User: Which surface of the target does this binder cover? The target is a Bet v I/Major latex protein domain-containing protein from Pentapetalae, and the design is a 69-residue minibinder.

Target: MGVVSYNYESTSPFAPARLFKAFVLEADKAWPIAAPRAIKSIEVEANPGPGSIVKINFVEGLPFQYMKHHIGGHDENKFSYSYSLTEGGPLGDKLEKINYENKFEVAVGGGSVCKSTD

Starting binder: SREEIREYLERPLDPEFARFLAFLPALKALSYYRHFRRAGGDTRALREVVRAAFADADLPEDEVERLLQ

The predicted pose of the binder on its target:
Amino acid sequence: MGVVSYNYESTSPFAPARLFKAFVLEADKAWPIAAPRAIKSIEVEANPGPGSIVKINFVEGLPFQYMKHHIGGHDENKFSYSYSLTEGGPLGDKLEKINYENKFEVAVGGGSVCKSTD
Amino acid sequence: SREEIREYLERPLDPEFARFLAFLPALKALSYYRHFRRAGGDTRALREVVRAAFADADLPEDEVERLLQ
Repeated sequence: MGVVSYNYESTSPFAPARLFKAFVLEADKAWPIAAPRAIKSIEVEANPGPGSIVKINFVEGLPFQYMKHHIGGHDENKFSYSYSLTEGGPLGDKLEKINYENKFEVAVGGGSVCKSTD
Repeated sequence: SREEIREYLERPLDPEFARFLAFLPALKALSYYRHFRRAGGDTRALREVVRAAFADADLPEDEVERLLQ
């Protein structure tokens, strides 16, 4: 058993604040609308924010029923957030959890860089 | 509700923003796939999830398969 860490970046023409609002603050509404072939619904099992548990329910026919993210924290001034994949989905004997740190930064020339470290 | 749906539709009036919204969940699925693959797990199930997610993002199937190499 081991913890594997990855870093990835993607670019976007959209402002960091706009992306943060859609994907972090309003994720329960945005994700099922954005990816209806994969995501059936999202349930927040506590108030949104640090300490909440977010359950992602997959569309019927996919090989996983759900997964759970444990929300670590949000920073609305830096447009950053953290969470852990703690239950369901691909977790099994080989992986016990996956931790993510994510942020949206202003890109040189405009738009955003979306950074993820796990 | 209809009001919540209208709110979301009005916010991403830009079609490019709406398409990009689909891309971020797909990138998360790909990240999960890479973790599981490097841990030596059976990736067949995760490949299906990745394909479904990128289909919503309109990424061509051949490009998705290259990401799954």

Expert: It covers a largely hydrophobic surface formed by the target's strands, helices and adjoining loops. The binder's second helix runs from target Phe14 and Phe23 past Tyr83 and Tyr100 to Leu95, while its third helix meets the loops carrying Arg37 and Phe64. The structures, and every verdict on how a swap affects binding, are computed rather than measured. Each trial starts from the best design so far, called the template.

User: The first trial is A45G, in the third helix. What happens?

Expert: Binder Ala45 rests against target Pro63 and Phe64. With glycine, predicted affinity increases, and this becomes the template. Gly45 only grazes those residues, while binder Glu16 gains contact with target Phe14. A small shift in seating may help, but the local contacts don't explain the gain.

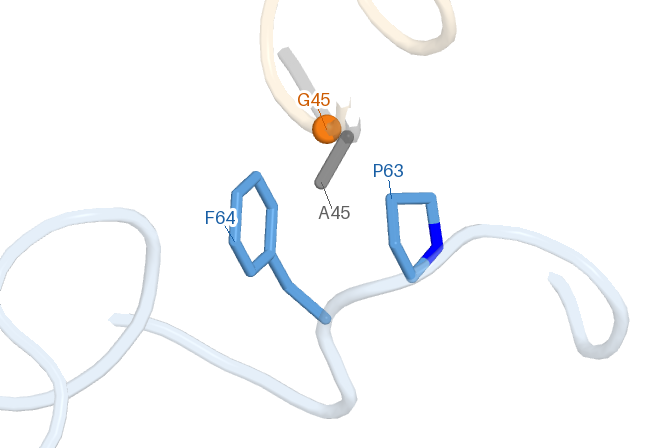
A45G beside target Pro63 and Phe64, with the old side chain gray, the new one orange and target residues blue. Here and below, any dashes link polar atoms that lie close in one sampled model; the text follows the consensus of the predictions, so the two can differ.

User: What about R38A, in the second helix?

Expert: In the template, Arg38 forms a salt bridge with target Asp118. The variant is predicted to bind worse and is dropped. Ala38 touches target Val4 but cannot pair with a charge, which probably accounts for the loss.

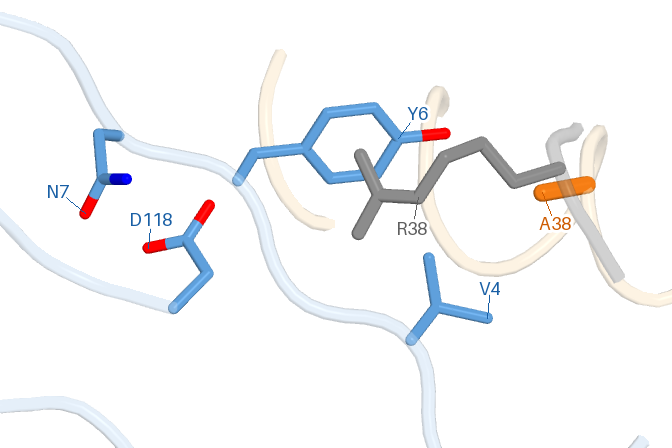
R38A with target Val4, Tyr6, Asn7 and Asp118.

User: And P25I, within that same helix?

Expert: Binder Pro25 sits against target Phe23, Trp31 and Ala35. Isoleucine scores far above the template and is carried forward. It keeps those partners and also reaches target Ile39. The larger hydrophobic side chain probably fills this pocket more fully, and replacing proline restores a backbone amide hydrogen that may steady the helix.

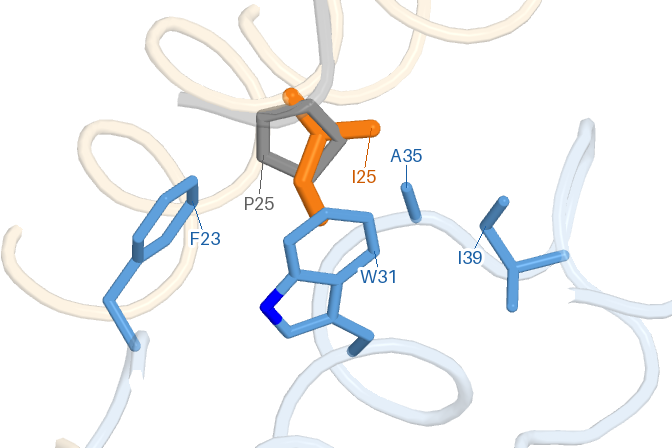
P25I among target Phe23, Trp31, Ala35 and Ile39.

User: How does A18G fare?

Expert: Binder Ala18, early in the second helix, only brushes target Ala34. Predicted affinity is about the same, so alanine stays. Glycine makes equally faint contact, suggesting that the methyl group contributes little.

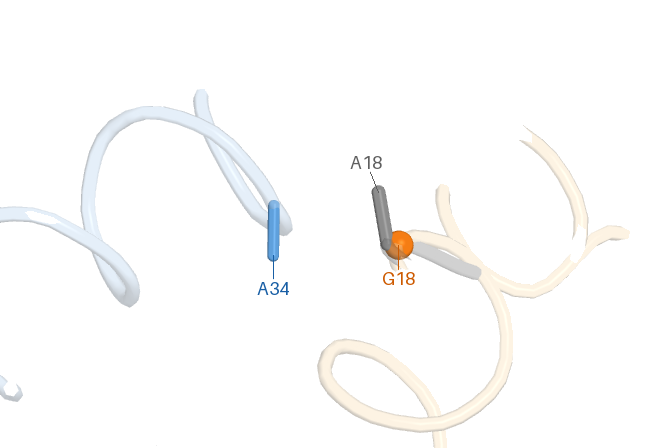
A18G next to target Ala34.

User: What does L13K do, in the loop before that helix?

Expert: Binder Leu13 has a glancing contact with target Ala30. The swap scores about level with the template and is not kept. Lysine finds no lasting partner, and the lost contact seems too slight to matter.

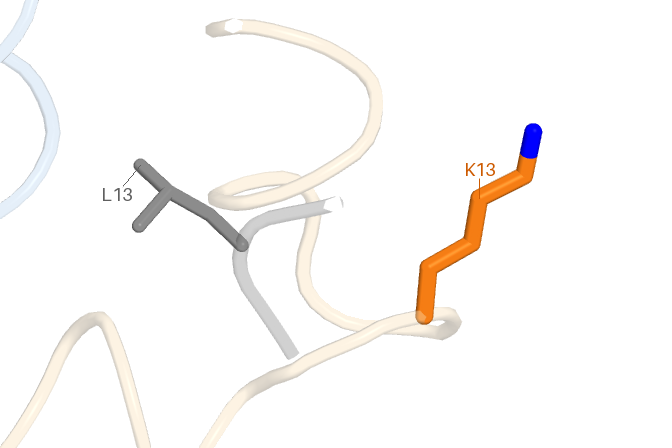
L13K, with the old binder laid onto the new pose and no target residue close enough to draw.

User: What about D56F, in the third helix?

Expert: Binder Asp56 lies along target Ala35, Pro36 and Arg37, forming both a hydrogen bond to the Arg37 backbone and a salt bridge with its side chain. The variant is a poorer predicted binder, so aspartate stays. Phenylalanine still touches Pro36 and Arg37 but makes neither polar interaction, the likely cause of the drop.

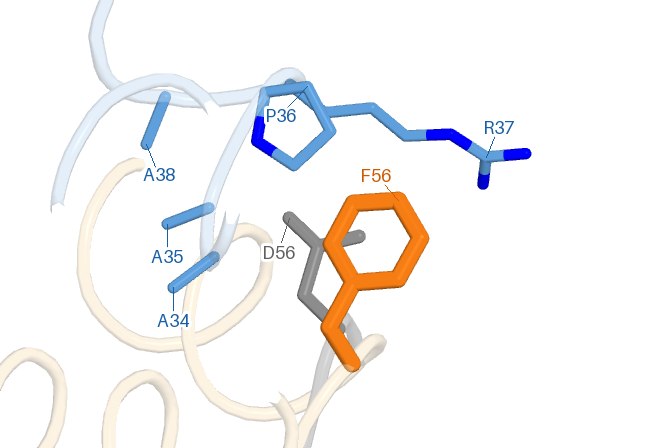
D56F beside the target stretch from Ala34 to Ala38.

User: And G41I, in the loop between the second and third helices?

Expert: Binder Gly41 has no consistent contact with the target. Predicted binding hardly moves, and the template stands. Isoleucine just reaches target Pro90, apparently too lightly to help, while contacts elsewhere are both gained and lost.

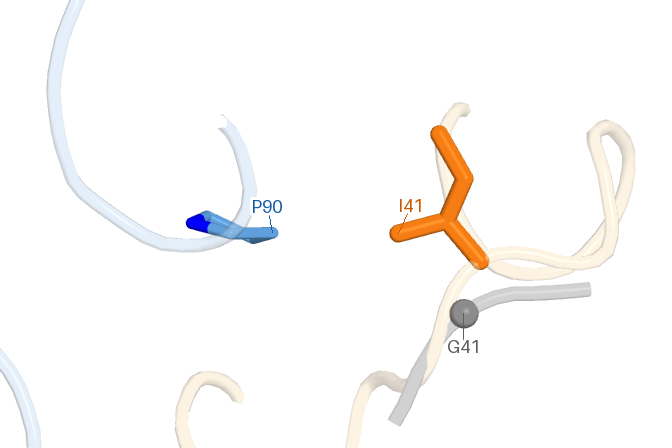
G41I near target Pro90.

User: What comes of E10Q, in the first helix?

Expert: Binder Glu10 has no regular partner on the target. The variant is a comparable predicted binder and is set aside. Glutamine finds no partner either, so this charge appears unimportant to the interface.

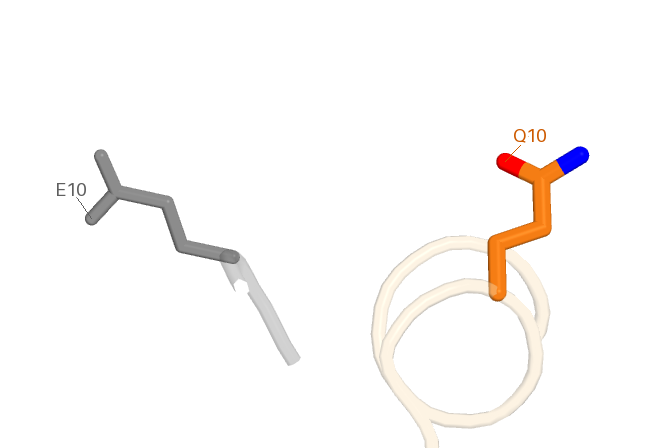
E10Q, with the old binder overlaid on the new pose and no target residue near enough to show.

User: How about R34T, in the second helix?

Expert: Binder Arg34 leans on target Tyr6. Predicted affinity is essentially unchanged, and arginine remains. Threonine also meets Tyr6, which suggests that this contact needs neither a long side chain nor a positive charge.

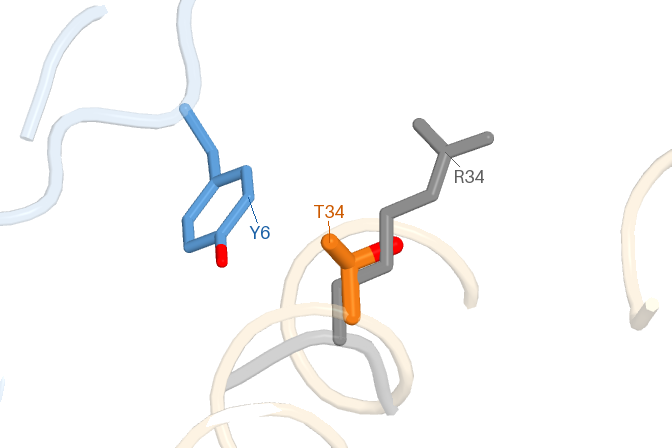
R34T against target Tyr6.

User: What happens with F17Y, near the start of that helix?

Expert: Binder Phe17 nestles among target Phe14, Arg18, Leu19 and Ala22. The variant is predicted to bind about as well and is not adopted. Tyrosine keeps these contacts and adds a hydrogen bond to the Arg18 backbone. That bond may only repay the cost of taking the hydroxyl out of water.

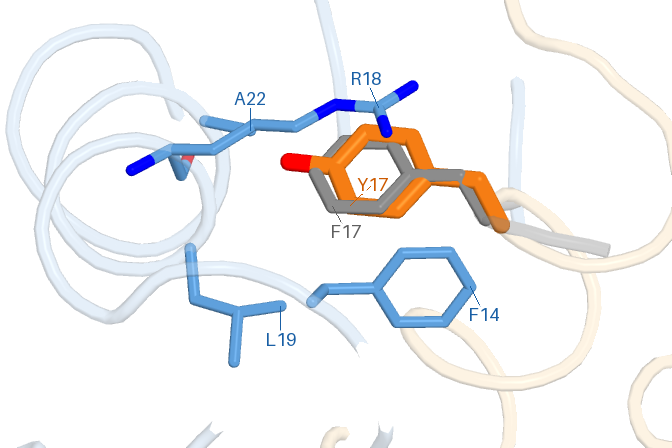
F17Y among target Phe14, Arg18, Leu19 and Ala22.

User: And F17I at the same position?

Expert: This removes the ring that spans the same target patch. It scores on a par with the template, which keeps Phe17. Isoleucine holds target Phe14 and Arg18 but lets go of Leu19 and Ala22, so a smaller hydrophobic contact seems sufficient.

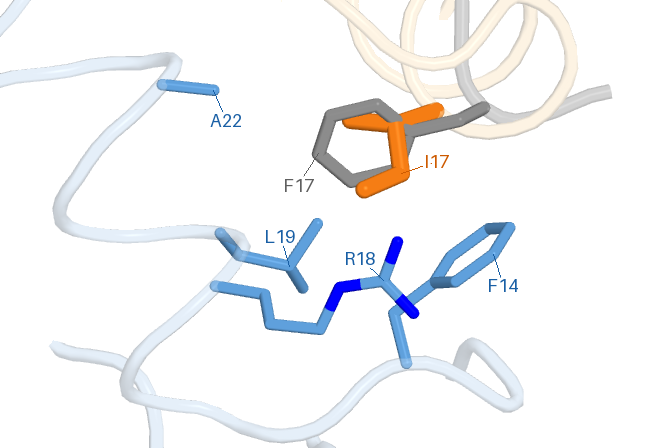
F17I with target Phe14, Arg18, Leu19 and Ala22.

User: What does R11W do, in the loop after the first helix?

Expert: In the template, Arg11 makes no persistent contact with the target. Predicted affinity stays about where it is, and the swap is left behind. Tryptophan does settle against target Ala22, Lys29 and Ala30, and the contacts don't explain why this brings no gain.

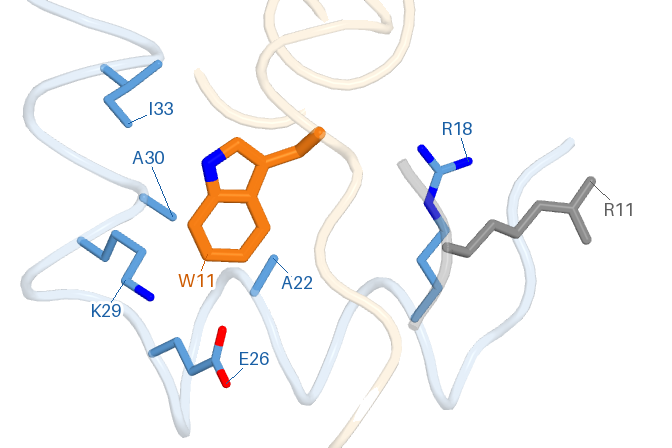
R11W near target Ala22, Lys29 and Ala30, with the old binder laid onto the new pose.

User: How does D56Y fare?

Expert: Binder Asp56 grips target Arg37 through both backbone and side chain. With tyrosine, predicted affinity decreases, and the template is unchanged. The ring lies along target Ala35, Pro36 and Arg37, but its hydroxyl recovers neither bond. Simply offering a polar group is apparently not enough.

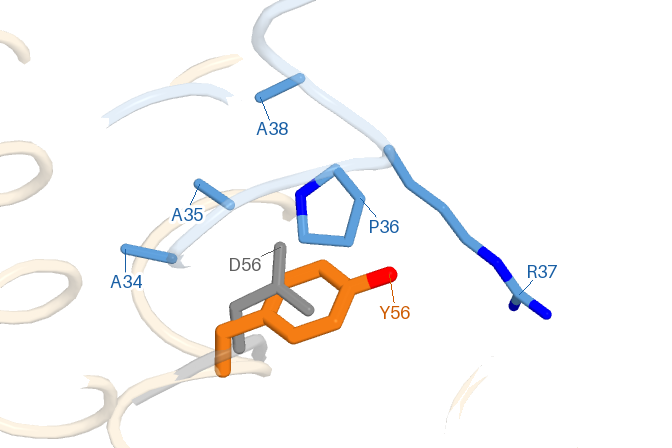
D56Y beside target Ala35, Pro36 and Arg37.

User: What about F17M?

Expert: Binder Phe17 again starts against target Phe14, Arg18, Leu19 and Ala22. Methionine makes no appreciable difference to predicted binding and is not kept. It retains all those partners except Ala22, supporting the idea that this patch accepts various sizeable, mostly nonpolar side chains.

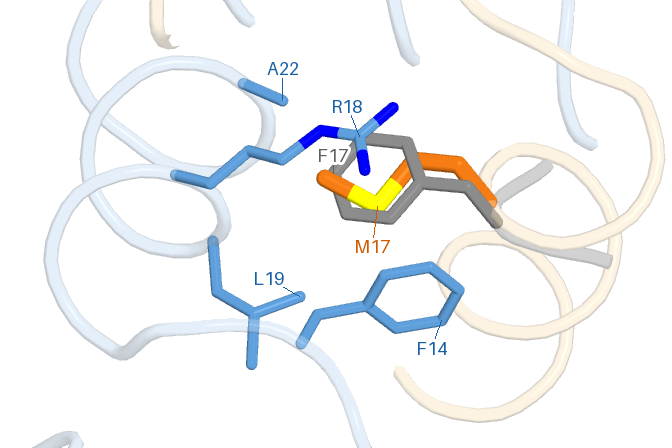
F17M among target Phe14, Arg18, Leu19 and Ala22.

User: And L27E, midway along the second helix?

Expert: Binder Leu27 rests on target Tyr8, in a strand. The two designs score about alike, so leucine stays. Glutamate keeps the Tyr8 contact and hydrogen-bonds to target Ser10, perhaps offsetting the cost of bringing a charge into the interface.

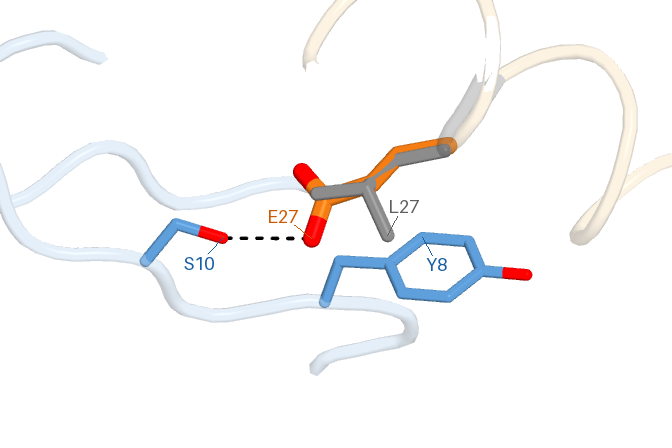
L27E with target Tyr8 and Ser10.

User: What comes of F36W, farther along that helix?

Expert: Binder Phe36 contacts target Pro90, Leu91 and Leu95. Predicted affinity holds roughly steady, and the template is retained. Tryptophan keeps Pro90 and Leu95 and trades Leu91 for Lys94, so the extra bulk seems to shift the packing without improving it.

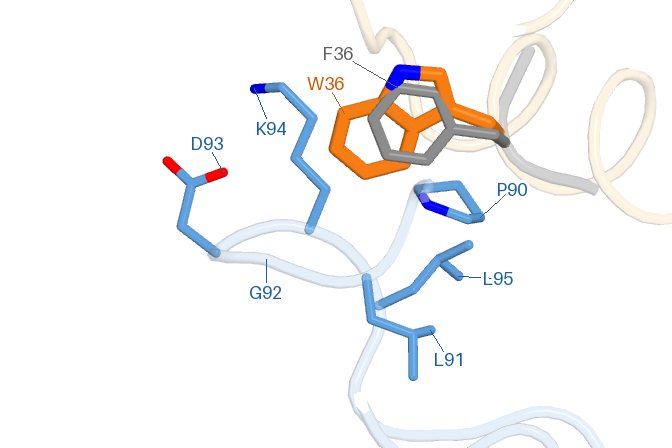
F36W beside the target stretch from Pro90 to Leu95.

User: How about D56L?

Expert: The swap replaces the aspartate that bonds to target Arg37 and touches Ala35 and Pro36. It scores far below the template and is discarded. Leucine touches the same residues but, like both aromatic replacements, loses the hydrogen bond and salt bridge. That shared loss probably underlies all three results, though the contacts don't show why leucine costs the most.

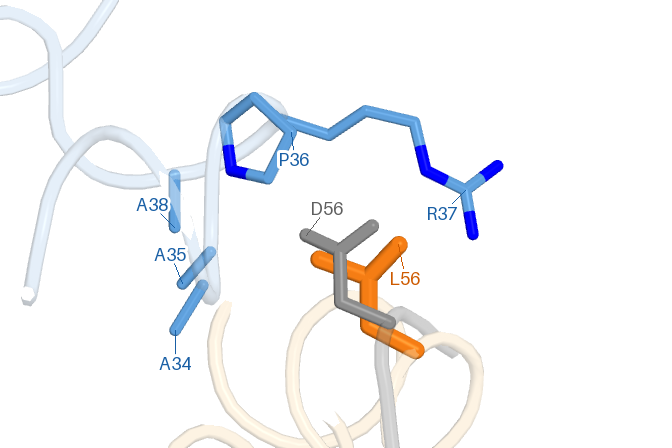
D56L alongside target Ala35, Pro36 and Arg37.

User: What happens when Y32D and F36L are made together in the second helix?

Expert: Binder Tyr32 lies against target Met67, Tyr83, Leu85 and Tyr100 and hydrogen-bonds to His69 and Tyr83. Binder Phe36 meets target Pro90, Leu91 and Leu95. The double swap is predicted to bind better and becomes the template.

Asp32 hydrogen-bonds to target Tyr100 through both side chain and backbone, while Leu36 keeps only target Leu95. Binder His35 now touches Tyr100, and binder Ser31 loses its hydrogen bond to it. The smaller side chains may let the helix settle more favorably around that tyrosine, but neither swap is tested alone, so neither can take the credit.

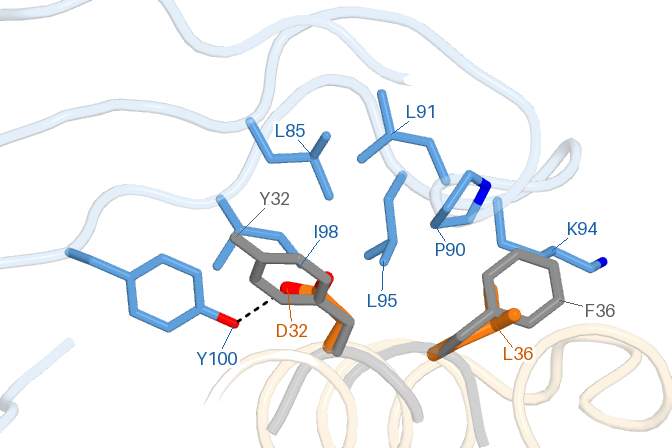
Y32D and F36L with target Leu85, Pro90, Leu91, Leu95 and Tyr100.

User: And A22M, earlier in that helix?

Expert: Binder Ala22 skims target Ala34 and Ala35. Methionine gives a poorer predicted binder, so alanine stays. Met22 presses against Ala35, while binder Ile25 loses contact with that residue and binder Asp32 loses its backbone hydrogen bond to target Tyr100. The added bulk may nudge the helix out of position.

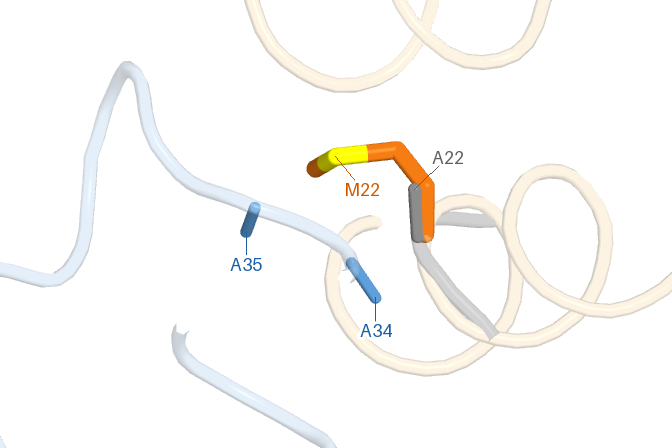
A22M next to target Ala34 and Ala35.

User: Which design is best overall?

Expert: The design carrying P25I, Y32D, F36L and A45G is predicted to bind far better than the start, and its interface is modelled with confidence.

Final binder: SREEIREYLERPLDPEFARFLAFLIALKALSDYRHLRRAGGDTRGLREVVRAAFADADLPEDEVERLLQ

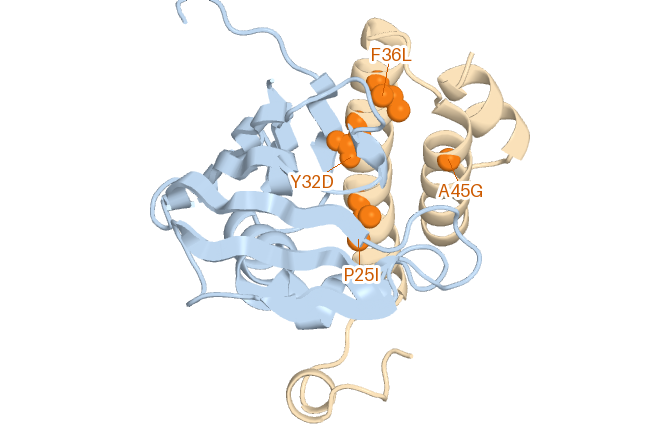
The whole final complex, with the target pale blue, the binder pale orange and the side chains that differ from the start as orange spheres.

User: So what does this target want from a binder?

Expert: The predictions favor a hydrophobic face on the second helix, supported by specific polar contacts. The largest gain comes from isoleucine in place of proline at binder position 25, against target Phe23, Trp31 and Ala35. Binder Phe20, Leu21 and Leu24 extend that face, and Leu46 and Val49 cover target Phe64, though no trial tests them. Binder position 17 accepts phenylalanine, tyrosine, isoleucine or methionine about equally.

Among polar contacts, the clearest preference is for binder Asp56, paired with target Arg37. Arginine is also favored over alanine at binder position 38, near target Asp118. Binder Asp32 and Leu36 are favored as a pair, facing target Tyr100 and Leu95, and small residues suit binder positions 22 and 45, alanine and glycine respectively.

The predictions argue against replacing binder Asp56 with leucine or an aromatic residue, trimming Arg38 to alanine, or crowding position 22 with methionine. They offer little reward for the extra bulk tried at binder positions 11, 36 and 41, or for the added hydrogen bonds at 17 and 27.